User: The target is Peptidase M52: MSTVIIGIGNTYRRDDGVGPVVAAAVGEQKLPGVRVVAGIEDPLSLLEVWPGAALAVLVDAAVASPPAPGRIHRIAAGEVTAPGGLSTHDLDIAGALALGRALGRAPERLVLFTVEAADTSHGIGLTPPVAAAVPQVVGAIMAEIGGFG

The starting design is a 70-residue minibinder: QDWSEFRRLARMKRLAERYLRRLEREEEAEDGSEEDSRRRAAEKEKLLAALEALDRQLDKLMEKLRRRRQ

Predicted starting complex, target first:
Amino acid sequence: MSTVIIGIGNTYRRDDGVGPVVAAAVGEQKLPGVRVVAGIEDPLSLLEVWPGAALAVLVDAAVASPPAPGRIHRIAAGEVTAPGGLSTHDLDIAGALALGRALGRAPERLVLFTVEAADTSHGIGLTPPVAAAVPQVVGAIMAEIGGFG
Amino acid sequence: QDWSEFRRLARMKRLAERYLRRLEREEEAEDGSEEDSRRRAAEKEKLLAALEALDRQLDKLMEKLRRRRQ
């Protein structure tokens, strides 16, 4: 029943702020049983934030080659814990989940959404293709929350 | 493949070690109840067991990598 939405990244690094932006937008929906945490940059912080949640939804930026800025990926918990399940840039989430499970400090279910970034240089504000993806990610998160029950 | 798995496990071990150091700092600074002390001790015990398991996995993987050279 309880859900936590975790925005990963730094809003002072352009598109690297997409996680916090999406998390804030979900928080504006004021859904019962849903808590929102933004601005996580250290995987150790996940061990403090996600225990007790039936569903943890993480949102992060990704970098891909070739790039398709704004492209959204959904990665399920099984893919996160498998060898190469996070073949993207964030192996530390998989490590945090595995450690959390060993310590009894893990969510029951975890889903990761990534948005491919165009620009992660210093600065505030999402590039147009990443900004355009935000409503789509919010909608996908809402579907996860509704389908989980 | 095997080398990337080794790096993944090593990263997990470093994260676990960071968590252990935080628990130890809290233990040294703690004026709290016996309840808090028991909770931290139980969590520390789980963490030490996880570190031992990671060390075993890393050792097995290193042995596997050495055998491939032969």

Advisor: All structures and binding outcomes here are computed, not measured.

User: Quick sanity check on R11Q+L47F in the starting binder: gain, loss, or wash?

Advisor: A large predicted loss. Binder R11, on helix 1, forms a salt bridge with target D92, and binder L47, on helix 2, rests against target L103. The mutant has no reliably placed structure. Glutamine's missing charge or phenylalanine's bulk could be responsible. The starting design stays as the template, the best design so far, on which each mutant is built.

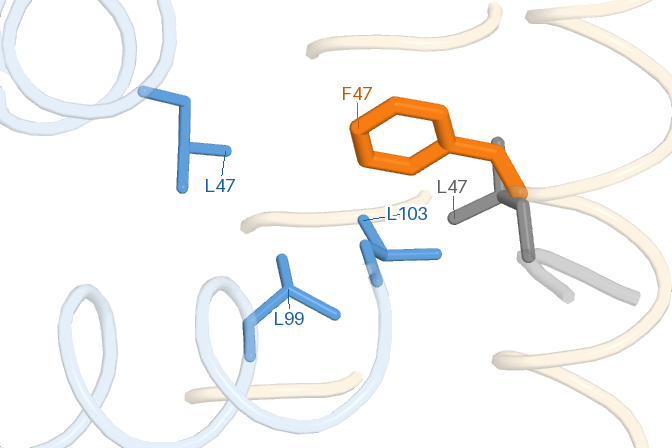
Binder L47F, with the old side chain in gray, the new one in orange, and target L47, L99 and L103 in blue. Here and below, any dashes link polar atoms that lie close in one sampled model; the description keeps to bonds found in a majority of the models.

User: Does R11K+R18M reduce the binder's affinity for the target?

Advisor: Yes, predicted affinity falls, so the template stays. Binder R18, on helix 1, pairs with target D42 and lies against target L44. Methionine cannot form that salt bridge, whereas lysine at 11 keeps a positive charge. That makes R18M the likelier cause, though the mutant's placement is too uncertain to confirm it.

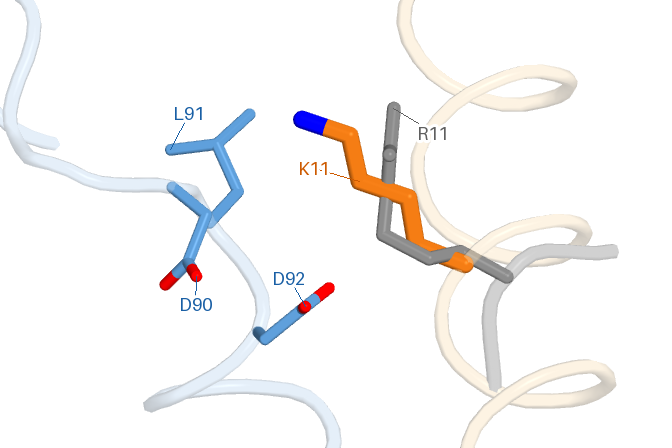
Binder R11K with target D90, L91 and D92.

User: Would R11Y+L15R strengthen how the binder grips the target?

Advisor: No, the modelled grip is far weaker, and both replacements are dropped. Binder L15, on helix 1, nestles among target P43, L44, A96 and L99. No dependable pose emerges, but burying arginine in that nonpolar patch is probably costly, and tyrosine at 11 also gives up the salt bridge to target D92.

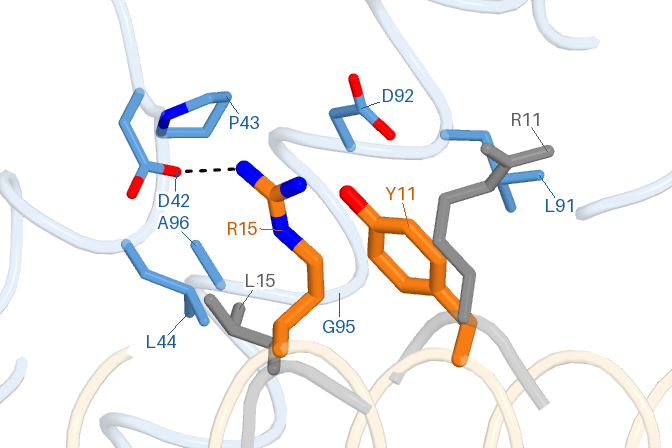
Binder L15R and R11Y with target D42, P43, L44, D92 and A96.

User: Does Y19L+L47T make this a better binder?

Advisor: No, it is predicted to be about the same, and the template stands. Binder Y19, on helix 1, touches target L44 and L103 and hydrogen-bonds to target R105; leucine keeps only the L44 contact. Threonine at binder position 47 just grazes target L103. The thinner contacts do not explain the even result, but suggest that neither original side chain is essential here.

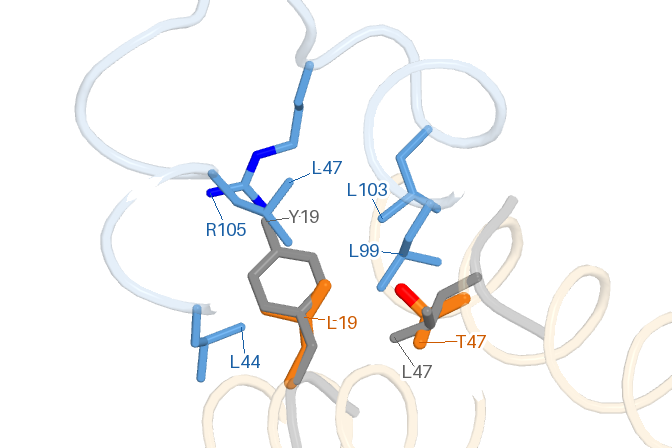
Binder Y19L and L47T with target L44, L99, L103 and R105.

User: Does Y19W+E43Y leave binding unchanged?

Advisor: No, predicted binding drops sharply, so the template is kept. Both original residues engage target R105, binder Y19 through a hydrogen bond and E43, on helix 2, through a salt bridge. The mutant cannot be placed with confidence. Tryptophan may be too bulky, or tyrosine may fit poorly at 43, and the pair does not separate these possibilities.

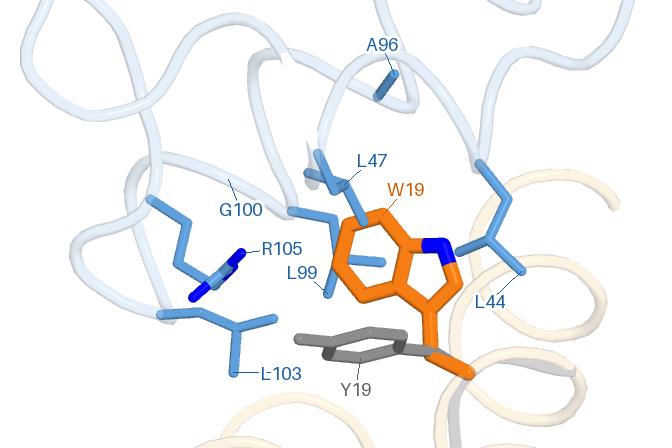
Binder Y19W, laid onto the earlier design's pose, with target L44, L99, L103 and R105.

User: Does binding survive R8Y+L15F intact?

Advisor: No, it is expected to weaken, and neither replacement is kept. Binder R8, on helix 1, has no steady partner, while L15 is surrounded by nonpolar target residues, including L44 and L99. Phenylalanine is also nonpolar, but its rigid ring may fit that space badly. Without a trustworthy pose, R8Y cannot be cleared either.

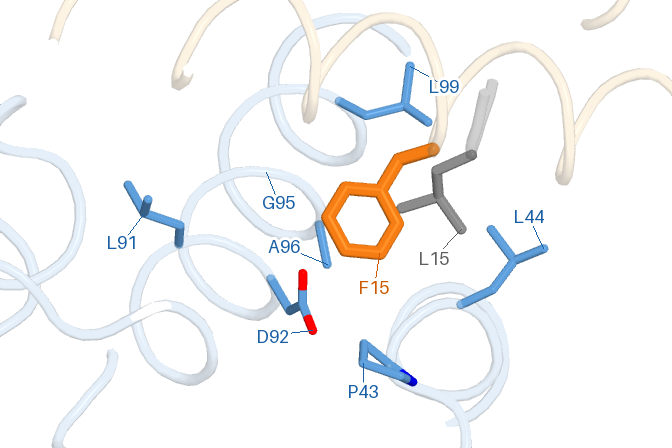
Binder L15F with target P43, L44, A96 and L99.

User: Quick check on R11S+K46F: gain, loss, or wash?

Advisor: A predicted loss, leaving the template in place. Serine is short and neutral, so it cannot reproduce binder R11's salt bridge to target D92. Binder K46, on helix 2, leans on target L103. Phenylalanine could in principle do likewise, but the mutant's contacts are uncertain, and either replacement may contribute.

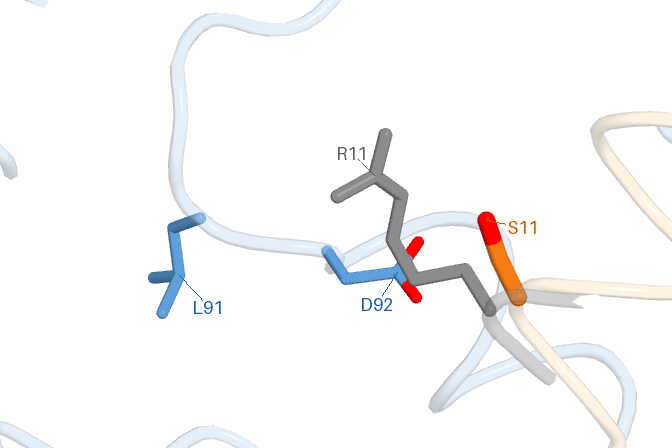
Binder R11S with target L91 and D92.

User: Does R11K+D55N reduce affinity for the target?

Advisor: No, computed affinity stays about level, and the template is unchanged. Binder K11 only brushes target L91 and D92, without the salt bridge, and position 55 on helix 2 has no steady contact before or after. Binder M12 also loses target G95, and binder R39 comes near the like-charged target R105. These contacts do not explain the tolerance, though a positive charge near D92 may be enough.

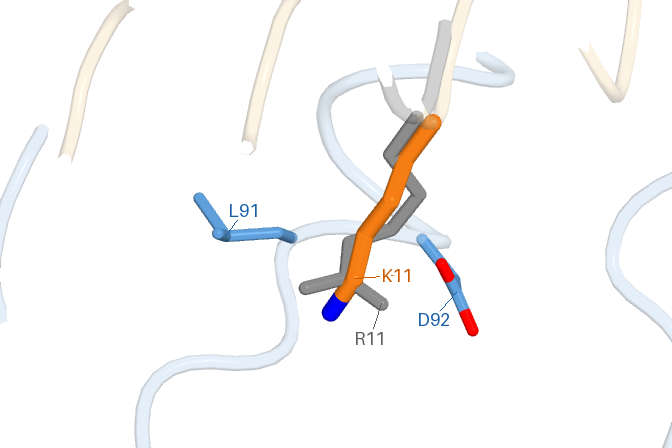
Binder R11K with target L91 and D92.

User: Would R8K+R18I strengthen the binder's grip?

Advisor: No, the predicted grip weakens, and the mutant is set aside. R8K conserves charge at a position with no steady contact. R18I removes the salt bridge to target D42 and puts a beta-branched residue into a helix, so it seems the likelier cause, although there is no reliable pose to inspect.

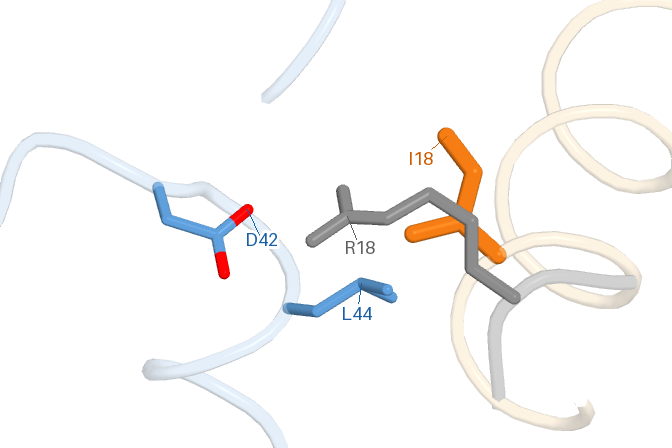
Binder R18I with target D42 and L44.

User: Does E5N+R22A make this a better binder?

Advisor: No, a worse one by prediction, so the template holds. Both positions are on helix 1, where binder E5 has no steady partner but R22 lies against target L44 and forms a salt bridge with target E48. Alanine offers neither that reach nor that charge, which may explain the loss. The mutant's own placement is unresolved.

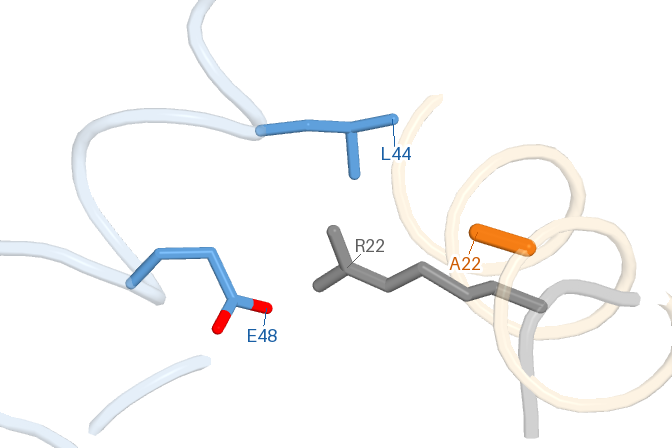
Binder R22A with target L44 and E48.

User: Does R18E+A50E leave binding unchanged?

Advisor: Yes, roughly unchanged in the predictions, so neither is adopted. Binder E18 still touches target L44 but loses the bridge to target D42, which binder R22 picks up. On helix 2, A50 only skims target L99, whereas E50 sits against target A102. Binder Y19 loses its hydrogen bond to target R105. Gains may offset losses here, so arginine at 18 is not indispensable.

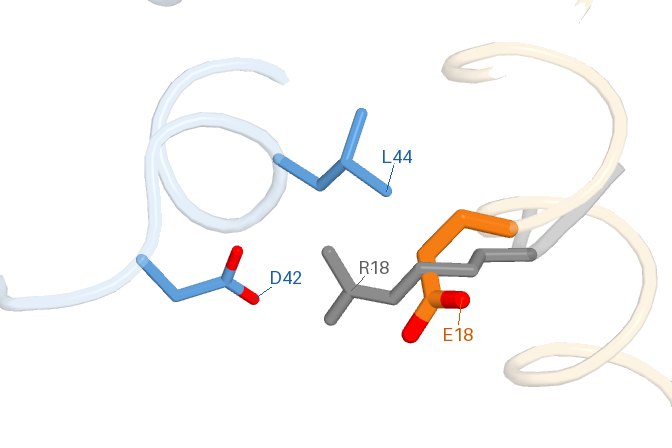
Binder R18E with target D42 and L44.

User: Does binding survive E5D+R18L intact?

Advisor: No, modelled binding weakens, and the template remains. E5D is a conservative change without a steady contact to lose, while leucine at 18 cannot pair with target D42. The pose is uncertain, but since glutamate is tolerated alongside A50E, the trouble may be a nonpolar side chain beside D42, beyond the lost bridge itself.

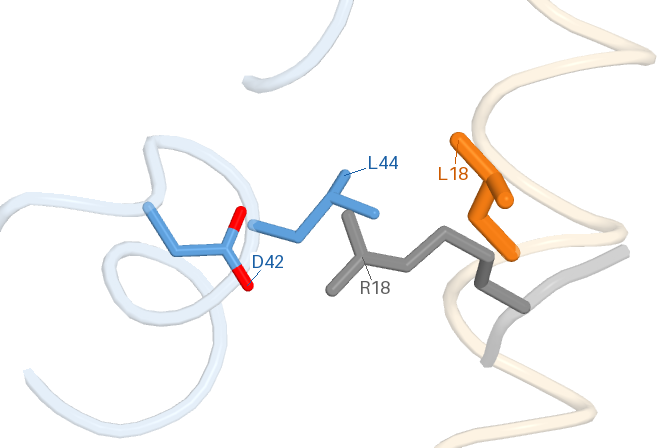
Binder R18L with target D42 and L44.

User: Quick sanity check on A16V+R18I: gain, loss, or wash?

Advisor: A computed loss, so neither carries forward. Binder A16, on helix 1, sits against target L99, where valine could crowd the fit. Isoleucine again puts a nonpolar group in place of target D42's charged partner. With no credible pose, the effect of A16V cannot be separated out.

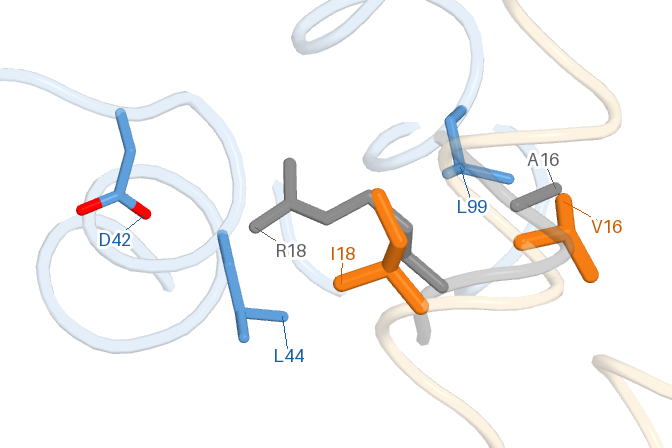
Binder R18I and A16V with target D42, L44 and L99.

User: Does R8Y+R11W reduce the binder's affinity?

Advisor: Yes, it is predicted to, and the template stays. Aromatic rings replace positive charges on helix 1. Of the original pair, only binder R11 has a steady partner, target D92, so losing that attraction is a plausible cause. Where the rings would settle is unclear.

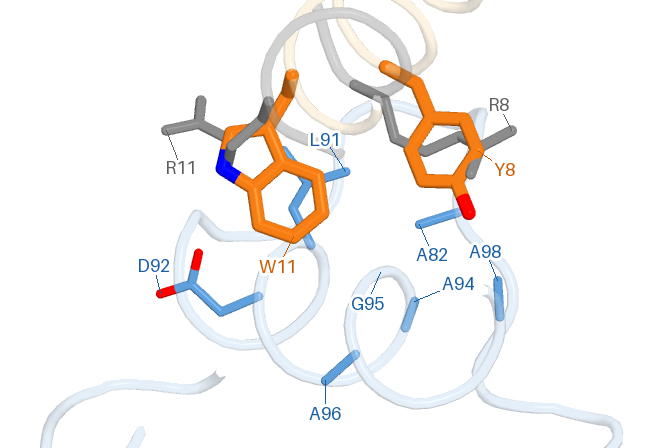
Binder R11W and R8Y with target L91, D92, A94 and A98.

User: Would E43I+L47V strengthen how the binder grips the target?

Advisor: Yes, predicted binding strengthens, and this mutant becomes the template. Binder I43 trades a salt bridge with target R105 for packing against it, and the smaller V47 still meets target L103. Binder Y19 switches its hydrogen bond from target R105 to E48, and binder R22 gains a bridge to target D42. Compact nonpolar side chains may seat helix 2 better, but neither replacement can take sole credit.

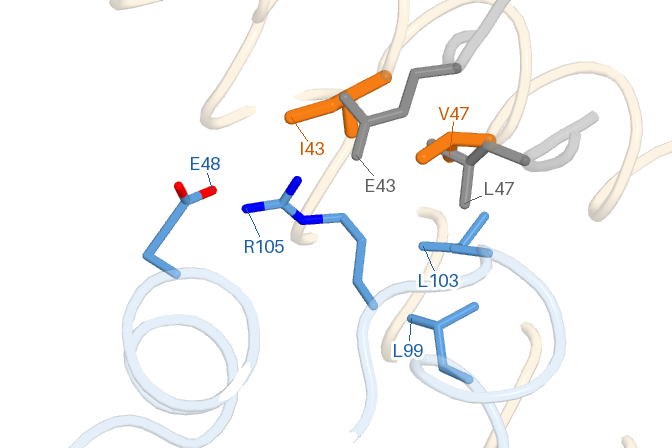
Binder E43I and L47V with target E48, L99, L103 and R105.

User: Does S4P+R8L make this template a better binder?

Advisor: Yes, a far better one by prediction, and it is the new template. Binder S4 has no steady contact and R8 only grazes target A98. Now P4 rests on target P83 and G84, and L8 on target L91 and A94. Binder R7 and R11 also reach L91, and binder Y19 regains its hydrogen bond to target R105. Together the replacements seem to extend nonpolar packing to the start of helix 1, where proline is easier to accommodate than in mid-helix.

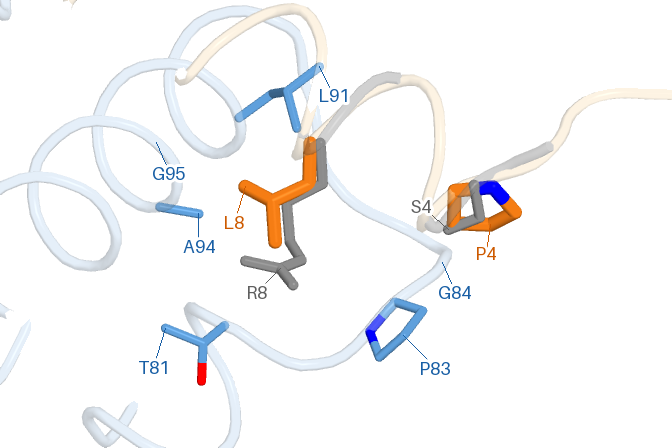
Binder R8L and S4P, with the old binder laid onto the new pose, beside target P83, G84, L91 and A94.

User: Does I43L+A50V leave binding unchanged?

Advisor: No, predicted binding goes up, and both join the template. Binder A50 hardly reaches target L99 and L103, whereas V50 presses against target A102 and L103. Binder L43 has only a glancing contact with target R105, binder P4 loses target G84, and binder R7 and L8 lose target L91. Better filling at 50 may outweigh these losses, though leucine's greater helix propensity could also help.

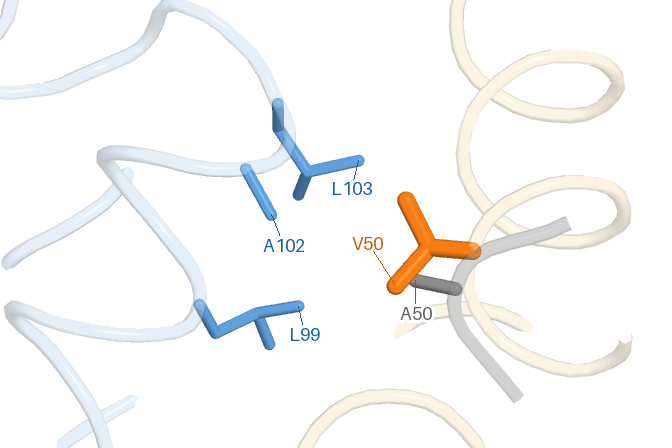
Binder A50V with target L99, A102 and L103.

User: Does binding survive R11H+V50M intact?

Advisor: No, it weakens greatly in the predictions, so the template is retained. Binder H11 touches target L91 and D92, but offers D92 a hydrogen bond in place of a salt bridge. Binder M50 keeps target A102 and swaps L103 for L99, which binder A16 no longer contacts. Binder Y19 loses its bond to target E48. Mostly neutral histidine may be a poor partner for D92, and the longer methionine may disturb nearby packing.

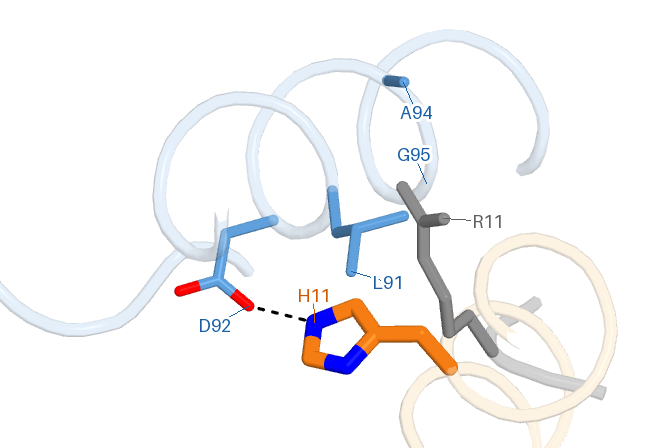
Binder R11H with target L91, D92, A94 and G95.

User: Quick check on A16D+K46R: gain, loss, or wash?

Advisor: A large predicted loss, and neither is kept. Binder D16 still lies against target L99, but now brings a charge to that nonpolar surface, which is the likelier problem. Position 46 has only light contact with the target before and after. Elsewhere, binder L8 shifts from target A94 to L91, binder M12 loses target A98, and binder Y19 loses its hydrogen bond to target E48.

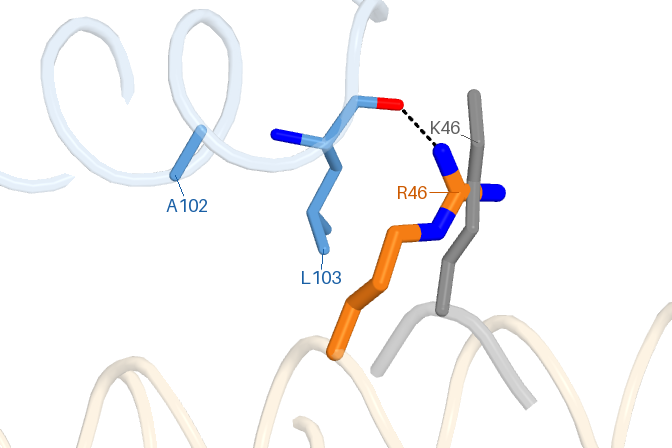
Binder K46R with target A102 and L103.

User: Which design comes out best overall?

Advisor: The one carrying S4P+R8L+E43L+L47V+A50V. It is predicted to bind far better than the start, with a confidently modelled interface. Its sequence is: QDWPEFRLLARMKRLAERYLRRLEREEEAEDGSEEDSRRRAALKEKVLAVLEALDRQLDKLMEKLRRRRQ

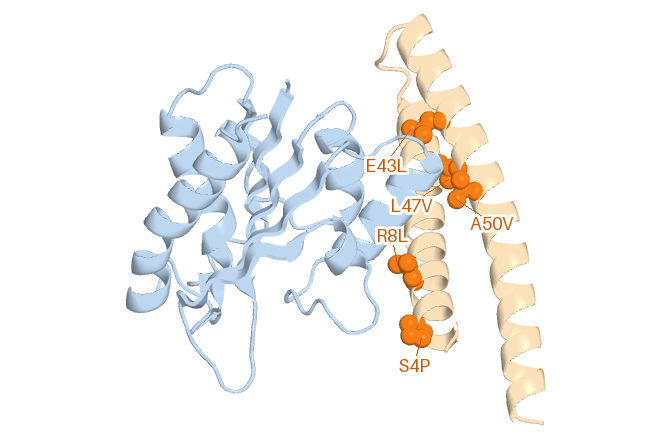
The whole final complex, with the target in pale blue, the binder in pale orange, and side chains that differ from the start as orange spheres.

User: What does this target want from a binder?

Advisor: The predictions favor a closely fitted nonpolar face with polar partners along its edge. On helix 1, binder L15 sits among target P43, L44, G95 and A96, binder M12 covers target A98 and L99, and the small binder A16 also meets L99. Binder Y19 contacts target L44, L47 and L103 and hydrogen-bonds to target E48, although leucine is tolerated there in one pairing. Binder P4 and L8 together extend the face to target P83 and A94. On helix 2, compact valines at 47 and 50 cover target L103, with V50 also reaching target A102.

At the edge, the predictions favor a positive charge at binder position 11 for target D92, and arginine at 18 for target D42, though binder R22 may be able to stand in for the latter. They argue against neutral residues at 11, nonpolar ones at 18, alanine at 22, charges at 15 or 16, and bulkier aromatic side chains at 15, 19 or 47. Because every replacement comes paired with another, each of these single-position preferences is an inference.